Editing a nanobody against a halobacterial output domain

The target is a halobacterial output domain-containing protein from unclassified Caldilineaceae, possibly just one domain of it. The site is a patch of loops mixing hydrophobic, polar and charged side chains.

Target sequence: MPVADGNRQAAARQVLAERLSVVPDSLEFVSEQAVQWSDTSLGCPEPDKAYATVIVPGYRITFQHDGSQYEVHTADETGEDATYPPVSCEGG

Starting nanobody, numbered sequentially along the chain: QVQLQESGGGLVQAGGSLRLSCAASGSTSGLKLMGWYRQAPGKEREFVATITIGGRAYYADSVKGRFTISRDNAKNTVYLQMNSLKPEDTAVYYCAVSRDAYGIGYGGDGYWGQGTQVTVSS

Co-folded model of the target and the binder:
């Protein structure tokens, strides 16, 4: 039905492509789900790092590549002065 | 590397105010995130407030409306104005800065002060 925000998907695709060392067009979009992240890690916490424990609206975007699914986590594009780039942490 | 110098902690009665300051020096280019965390005895270190280089502030629910974070980018200094202090605000307050936008690492791109004691008596 409605197409998700193309700029958000394109940014997420680029981040995942870089992490997987593949061309972006080889990633097949699967889904986009609105999420309320529990802190500024956007659901991708790194060990030994402290995050602000505030709710961050965003999205979970799933792509498929070579039979595996991968998630990219984003914030909402309506953020004020802070921009949280898309981040991927699963399947890595 | 980055050195942090904290000041402003102390003993205050409930309802009182304190202003914490933390100046960063050394290789301070690219510090995207500055903030304050605190640790009370027997508890884990908890988020208090952070502020981005663009001035957007985030606060823990427990301090909203009472604490105000600000930064002076020219001086690489972050401040925490703490009003209407309560005994439960008693903790060691740590200044922290990071080149990472998402969070503050305990090593690598994150730097932490030695901590300053804030004690709020009833």

All structures and binding effects here are computed, and none has been tested experimentally. Each step edits the template, meaning the best binder so far.

Step 1 is Y58H/G107T. In CDR2, binder Tyr58 packs against target Val54 and Tyr84 and hydrogen bonds to the latter, while Gly107 in CDR3 has no lasting contact. With these edits in place, the target is predicted to be engaged far worse than by the template. No reliable pose emerges, and neither edit can be singled out.

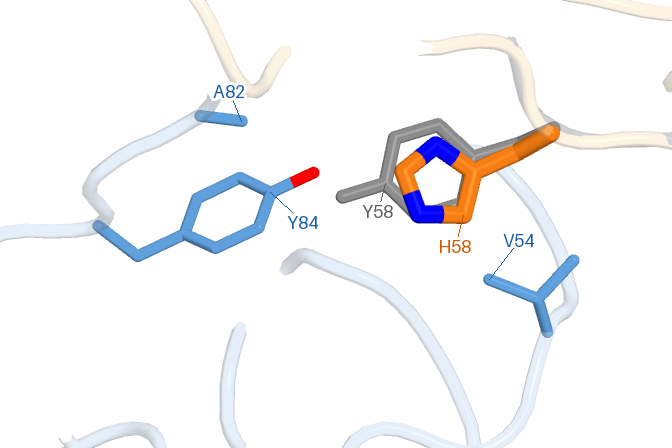
Y58H on the template pose near target Val54 and Tyr84, with the old side chain gray, the new one orange and target residues blue. Dashes in these pictures mark polar contacts in a single prediction; the text goes by what most predictions agree on, which may be fewer bonds.

Step 2 is Y59F/G103N. Binder Tyr59 in CDR2 grazes target Val54, and Gly103 in CDR3 grazes target Lys49, Ala50 and Tyr51. After these edits, the modeled hold is far looser than the template's. The binder finds no settled position, perhaps because the loop needs glycine's small size or flexibility at 103.

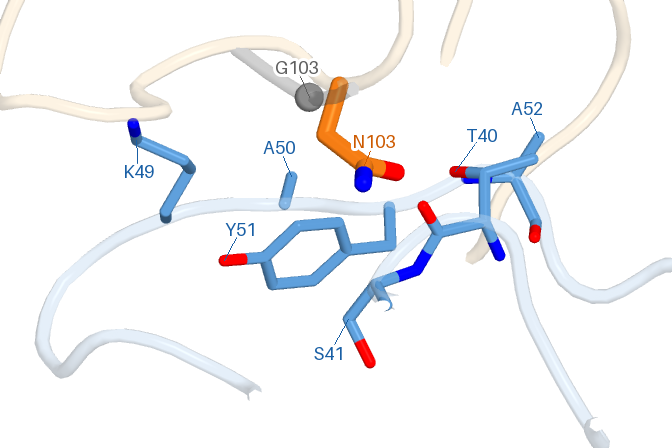
G103N on the template pose near target Lys49, Ala50 and Tyr51.

Step 3 is R56I/D100G/Y106R. Binder Arg56 in CDR2 has no stable contact. In CDR3, Asp100 forms a salt bridge with target Lys49, and Tyr106 packs against target Asp48 and Lys49, with a backbone hydrogen bond to Asp48. When these edits are applied, predicted binding weakens sharply. The pose is uncertain. Removing an acid and adding a positive charge beside the target's lysine is plausibly unfavorable.

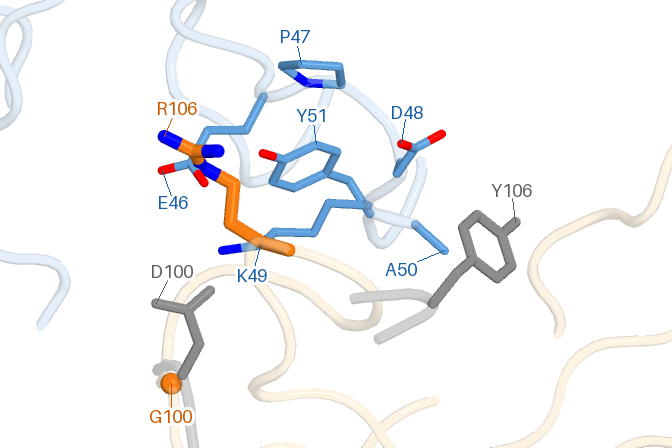
D100G and Y106R on the template pose near target Asp48 and Lys49.

Step 4 is G54P/A101I/I104Y. Binder Gly54 in CDR2 has no regular contact. In CDR3, Ala101 brushes target Tyr84, and Ile104 shares a backbone hydrogen bond with target Ala50. With these edits in place, modeled engagement is better than the template's, and all three carry forward. Ile101 packs against target Tyr84, a likely gain from its larger hydrophobic surface, though the edit is not isolated. Pro54 stays clear and Tyr104 keeps the backbone bond. Binder Tyr102 loses its packing with target Tyr51, and Tyr106 loses its Asp48 bond and Lys49 packing.

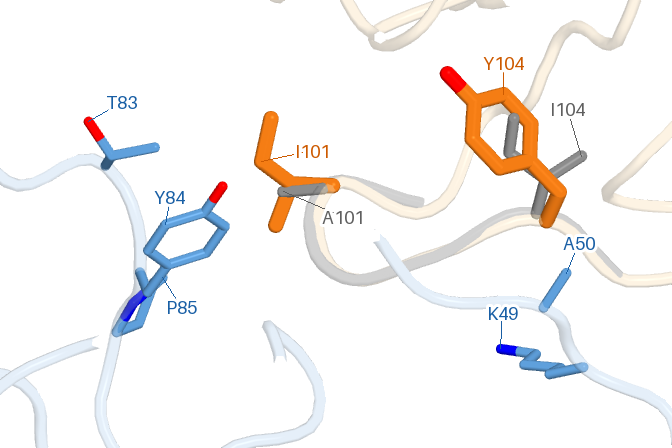
A101I and I104Y near target Ala50 and Tyr84.

Step 5 is Y102E/G105K/D109E, all in CDR3. Binder Tyr102 packs against target Leu42, Tyr84, Pro85 and Val87 and hydrogen bonds to Thr40 and the Pro85 backbone. Gly105 skims target Asp48 and Lys49, and Asp109 forms a salt bridge with Lys49. After these edits, the binder is expected to hold far more loosely than the template. No dependable pose remains. Glutamate probably suits the largely hydrophobic surroundings of position 102 poorly.

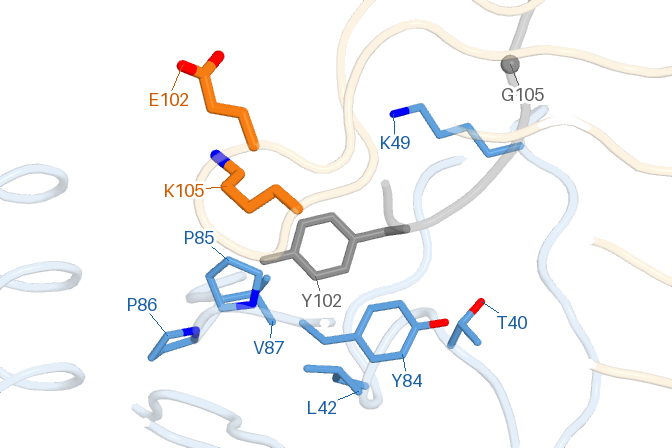
Y102E and G105K on the template pose near target Leu42, Lys49 and Pro85.

Step 6 is T50D/Y58H, both in CDR2. Binder Thr50 lightly touches target Ala52, and Tyr58 lies against target Val54 and Tyr84. When these edits are applied, predicted binding strengthens, and this becomes the template. Asp50 and His58 make the same contacts as their predecessors, leaving the gain unexplained. Histidine's ring evidently serves here, so the failure in step 1 probably depended on its partner edit or the earlier background.

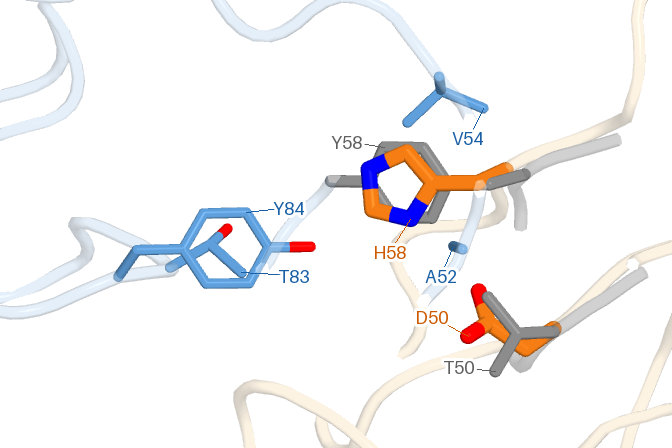
T50D and Y58H near target Ala52, Val54 and Tyr84.

Step 7 is R56E/G103T. Binder Arg56 now forms a salt bridge with target Glu77 and a hydrogen bond to Thr83, while Gly103 grazes target Ala50 and Tyr51. With these edits in place, computed engagement is far worse than the template's. The model offers no convincing pose. Glu56 could be repelled by the target's acids, and Thr103 could crowd or distort the loop.

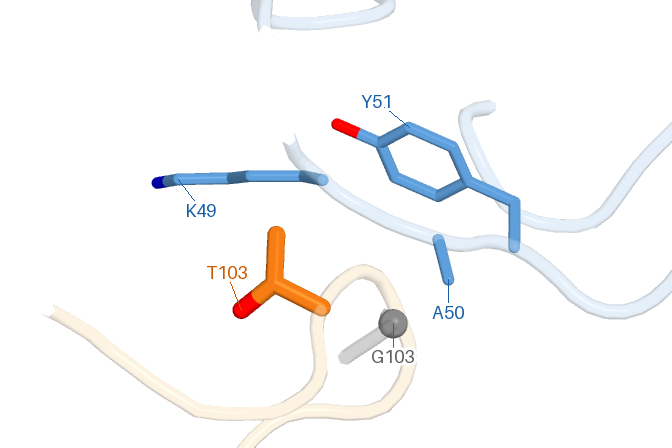
G103T near target Lys49, Ala50 and Tyr51.

Step 8 is Y104I/G105S. Binder Tyr104 has the backbone bond to target Ala50, and Gly105 skims target Asp48 and Lys49. After these edits, the binder is predicted to hold more tightly than the template, and both are kept. Ile104 and Ser105 preserve those contacts, while neighboring Tyr106 regains its backbone bond to target Asp48 and packs against Asp48 and Ala50. The pair may help by seating the loop better.

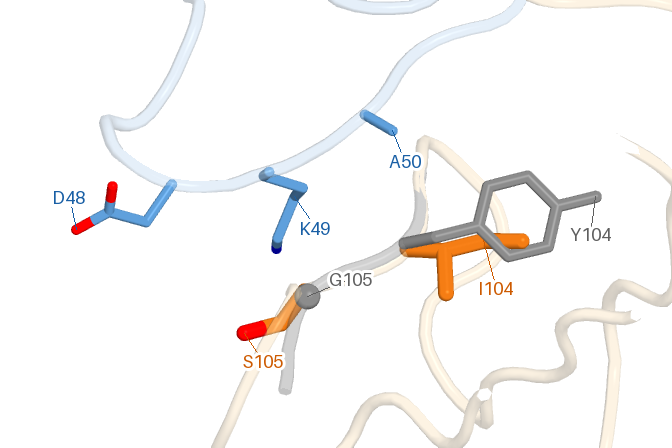
Y104I and G105S near target Asp48, Lys49 and Ala50.

Step 9 is P54G/G55R/R56K, all in CDR2. Binder Pro54 and Gly55 have no lasting contact. Arg56 now forms salt bridges with target Glu80 and Asp81, also packing against Glu80 and bonding to its backbone. When these edits are applied, predicted binding stays about the same, so the template stands. Gly54 and Arg55 remain clear, and Lys56 pairs with target Glu77, which may compensate for the lost bridges.

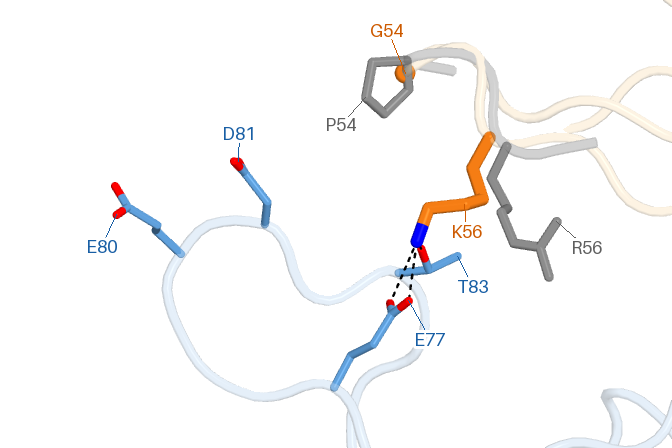
P54G and R56K near target Glu77, Glu80 and Asp81.

Step 10 is P54G/R56K, again replacing the binder's noncontacting proline and the arginine that reaches target Glu80 and Asp81. With these edits in place, the target is modeled as engaged about as well as by the template, which is retained. Lys56 only brushes target Thr83, and binder His58 gains a hydrogen bond to target Tyr84. The salt bridges at 56 thus look dispensable, and comparison with step 9 suggests that Arg55 adds little.

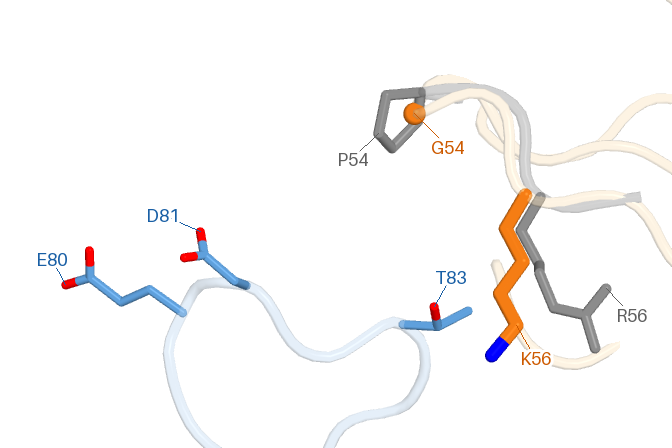
P54G and R56K near target Glu80, Asp81 and Thr83.

Step 11 is D50T/R56K/G107T. Binder Asp50 grazes target Ala52, Arg56 bridges to target Glu80 and Asp81, and Gly107 has no stable contact. After these edits, the expected hold is about as tight as that of the template, which stays. Thr50 still grazes Ala52, Lys56 packs against target Thr83, and Thr107 packs against and hydrogen bonds to target Asp48. Binder Phe47 adds packing with target Val54, and His58 bonds to target Tyr84. These additions may merely offset the lost arginine contacts.

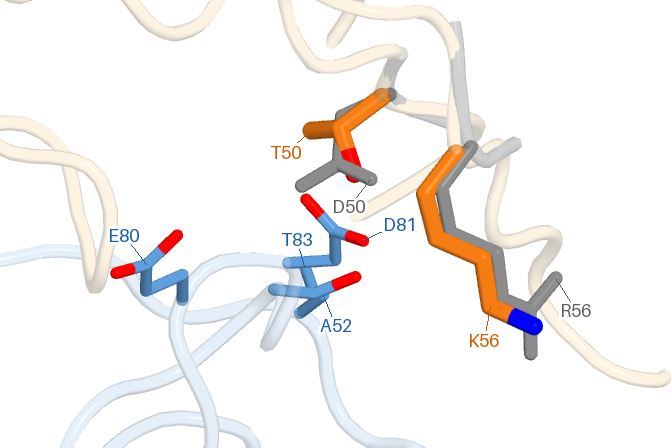
D50T and R56K near target Ala52, Glu80 and Thr83.

Step 12 is Y59M/S105L. Binder Tyr59 just reaches target Val54, and Ser105 just reaches target Asp48 and Lys49. When these edits are applied, predicted binding weakens. Met59 keeps the slight contact and Leu105 packs against Lys49, so the contacts do not explain the loss. A bulky hydrophobic group may suit this charged edge poorly.

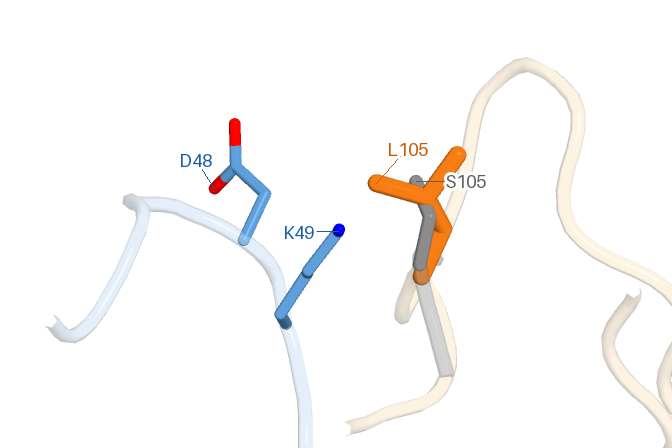
S105L near target Asp48 and Lys49.

Step 13 is I104P/S105D/Y106R. Binder Ile104 and Tyr106 make backbone bonds to target Ala50 and Asp48 respectively. Tyr106 also packs along target Asp48 to Ala50, and Ser105 grazes that stretch. With these edits in place, modeled engagement is far worse than the template's. No credible pose results. Proline lacks a backbone NH and could break the pairing, while Asp105 may repel target Asp48 and Arg106 target Lys49.

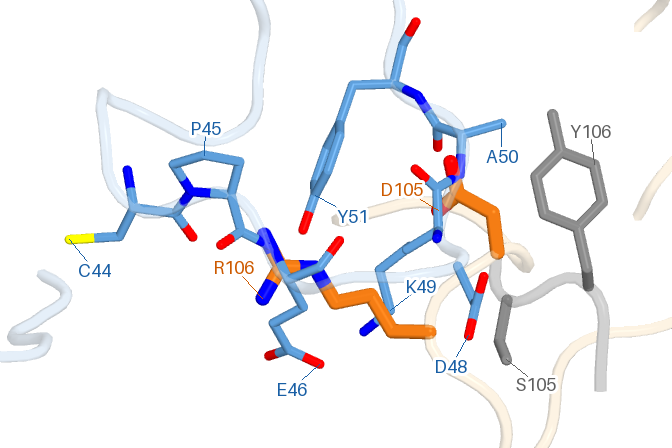
S105D and Y106R on the template pose near target Asp48, Lys49 and Ala50.

Step 14 is R56S/Y102W/I104F. Binder Arg56 pairs with target Glu80 and Asp81, and Ile104 bonds to target Ala50. Tyr102 packs against target Tyr84, Pro85 and Val87 and bonds to Thr40 and Pro85. After these edits, the predicted hold is far looser than the template's. The pose is unresolved. Position 104 has already accepted an aromatic ring, so suspicion leans toward Trp102, which is bulkier than tyrosine and lacks its hydroxyl.

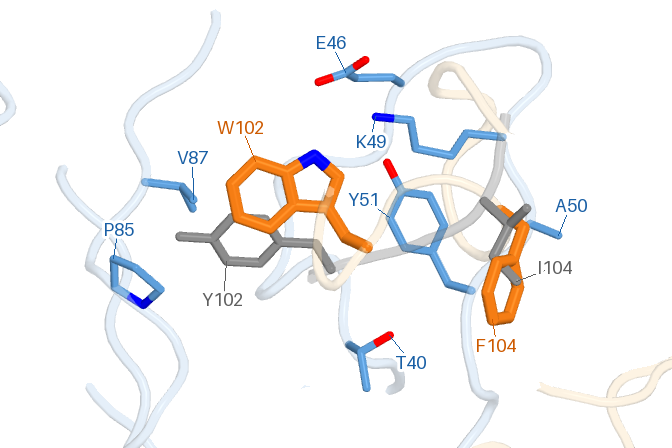
Y102W and I104F on the template pose near target Thr40, Ala50 and Pro85.

Step 15 is Y102N/I104R, replacing the binder tyrosine that lies against target Tyr84, Pro85 and Val87 and the isoleucine bonded to target Ala50. When these edits are applied, computed binding weakens greatly. No trustworthy pose is found. Asparagine is probably too short and polar to replace the ring, and Arg104 may add repulsion from target Lys49.

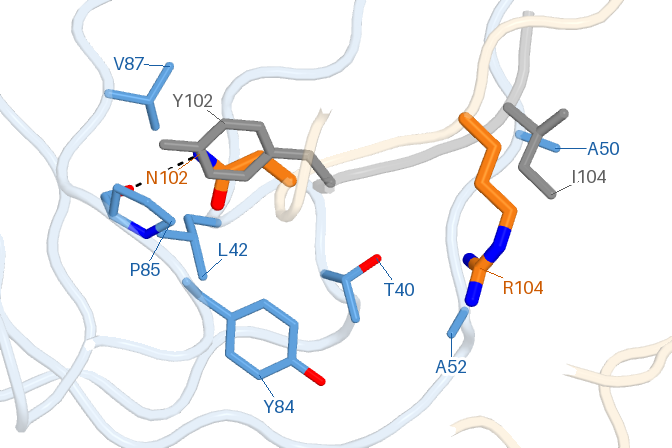
Y102N and I104R near target Ala50, Pro85 and Val87.

Step 16 is R56G/Y59E/Y102P. Binder Arg56 bridges to target Glu80 and Asp81, Tyr59 grazes target Val54, and Tyr102 spans target Thr40, Tyr84, Pro85 and Val87. With these edits in place, predicted engagement is far worse than the template's. The pose shifts: Gly56 loses contact, Glu59 still grazes Val54, and Pro102 packs against target Thr40, Tyr51 and Tyr84 without tyrosine's hydrogen bonds. Binder His58 leaves target Val54, Ile101 leaves target Tyr84, and Asp100 loses its bridge to target Lys49. Losing the tyrosine may unseat the wider interface.

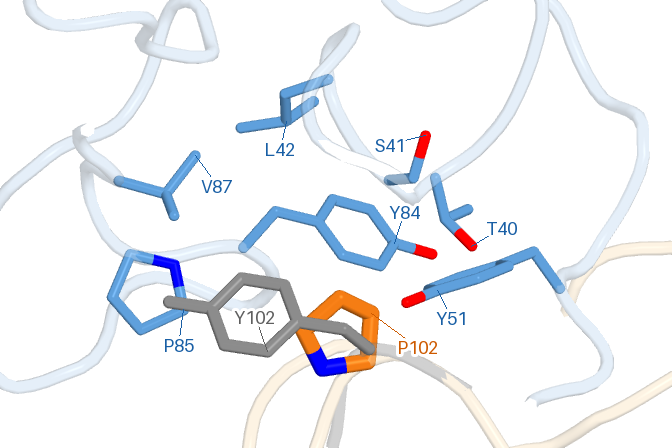
Y102P near target Thr40, Tyr51 and Tyr84.

The best design overall comes from step 8 and carries T50D/G54P/Y58H/A101I/G105S. It is predicted to bind far better than the start, with a confidently modeled interface.

Final sequence: QVQLQESGGGLVQAGGSLRLSCAASGSTSGLKLMGWYRQAPGKEREFVADITIPGRAHYADSVKGRFTISRDNAKNTVYLQMNSLKPEDTAVYYCAVSRDIYGISYGGDGYWGQGTQVTVSS

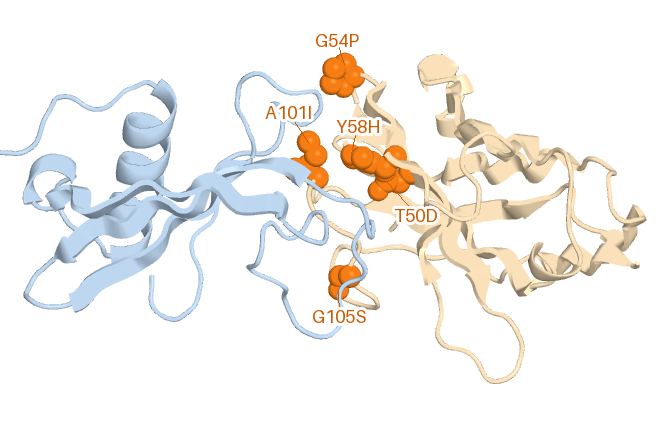
The final complex, with the target pale blue, the binder pale orange and side chains that differ from the start as orange spheres.

The predictions favor a CDR3 that joins the target's loops. Binder Tyr102 supplies a ring and hydroxyl for target Tyr84, Pro85 and Val87, and hydrophobic Ile101 adds packing against Tyr84. Ile104 and Tyr106 pair with the target backbone at Ala50 and Asp48, with a small residue between them, while acidic Asp100 meets target Lys49. In CDR2, the favored design has a ring at 58 against target Val54 and Tyr84, and arginine or lysine serves at 56 near the target's acids. Framework aromatics Tyr37 and Trp112 cover target Ala50, and Phe47 covers Ala52.

The models argue against replacing binder Tyr102 or Gly103, and against putting proline or arginine at 104, large side chains at 105, arginine at 106 or an acid at 56. Each was tried only alongside other edits, so these cautions remain inferences.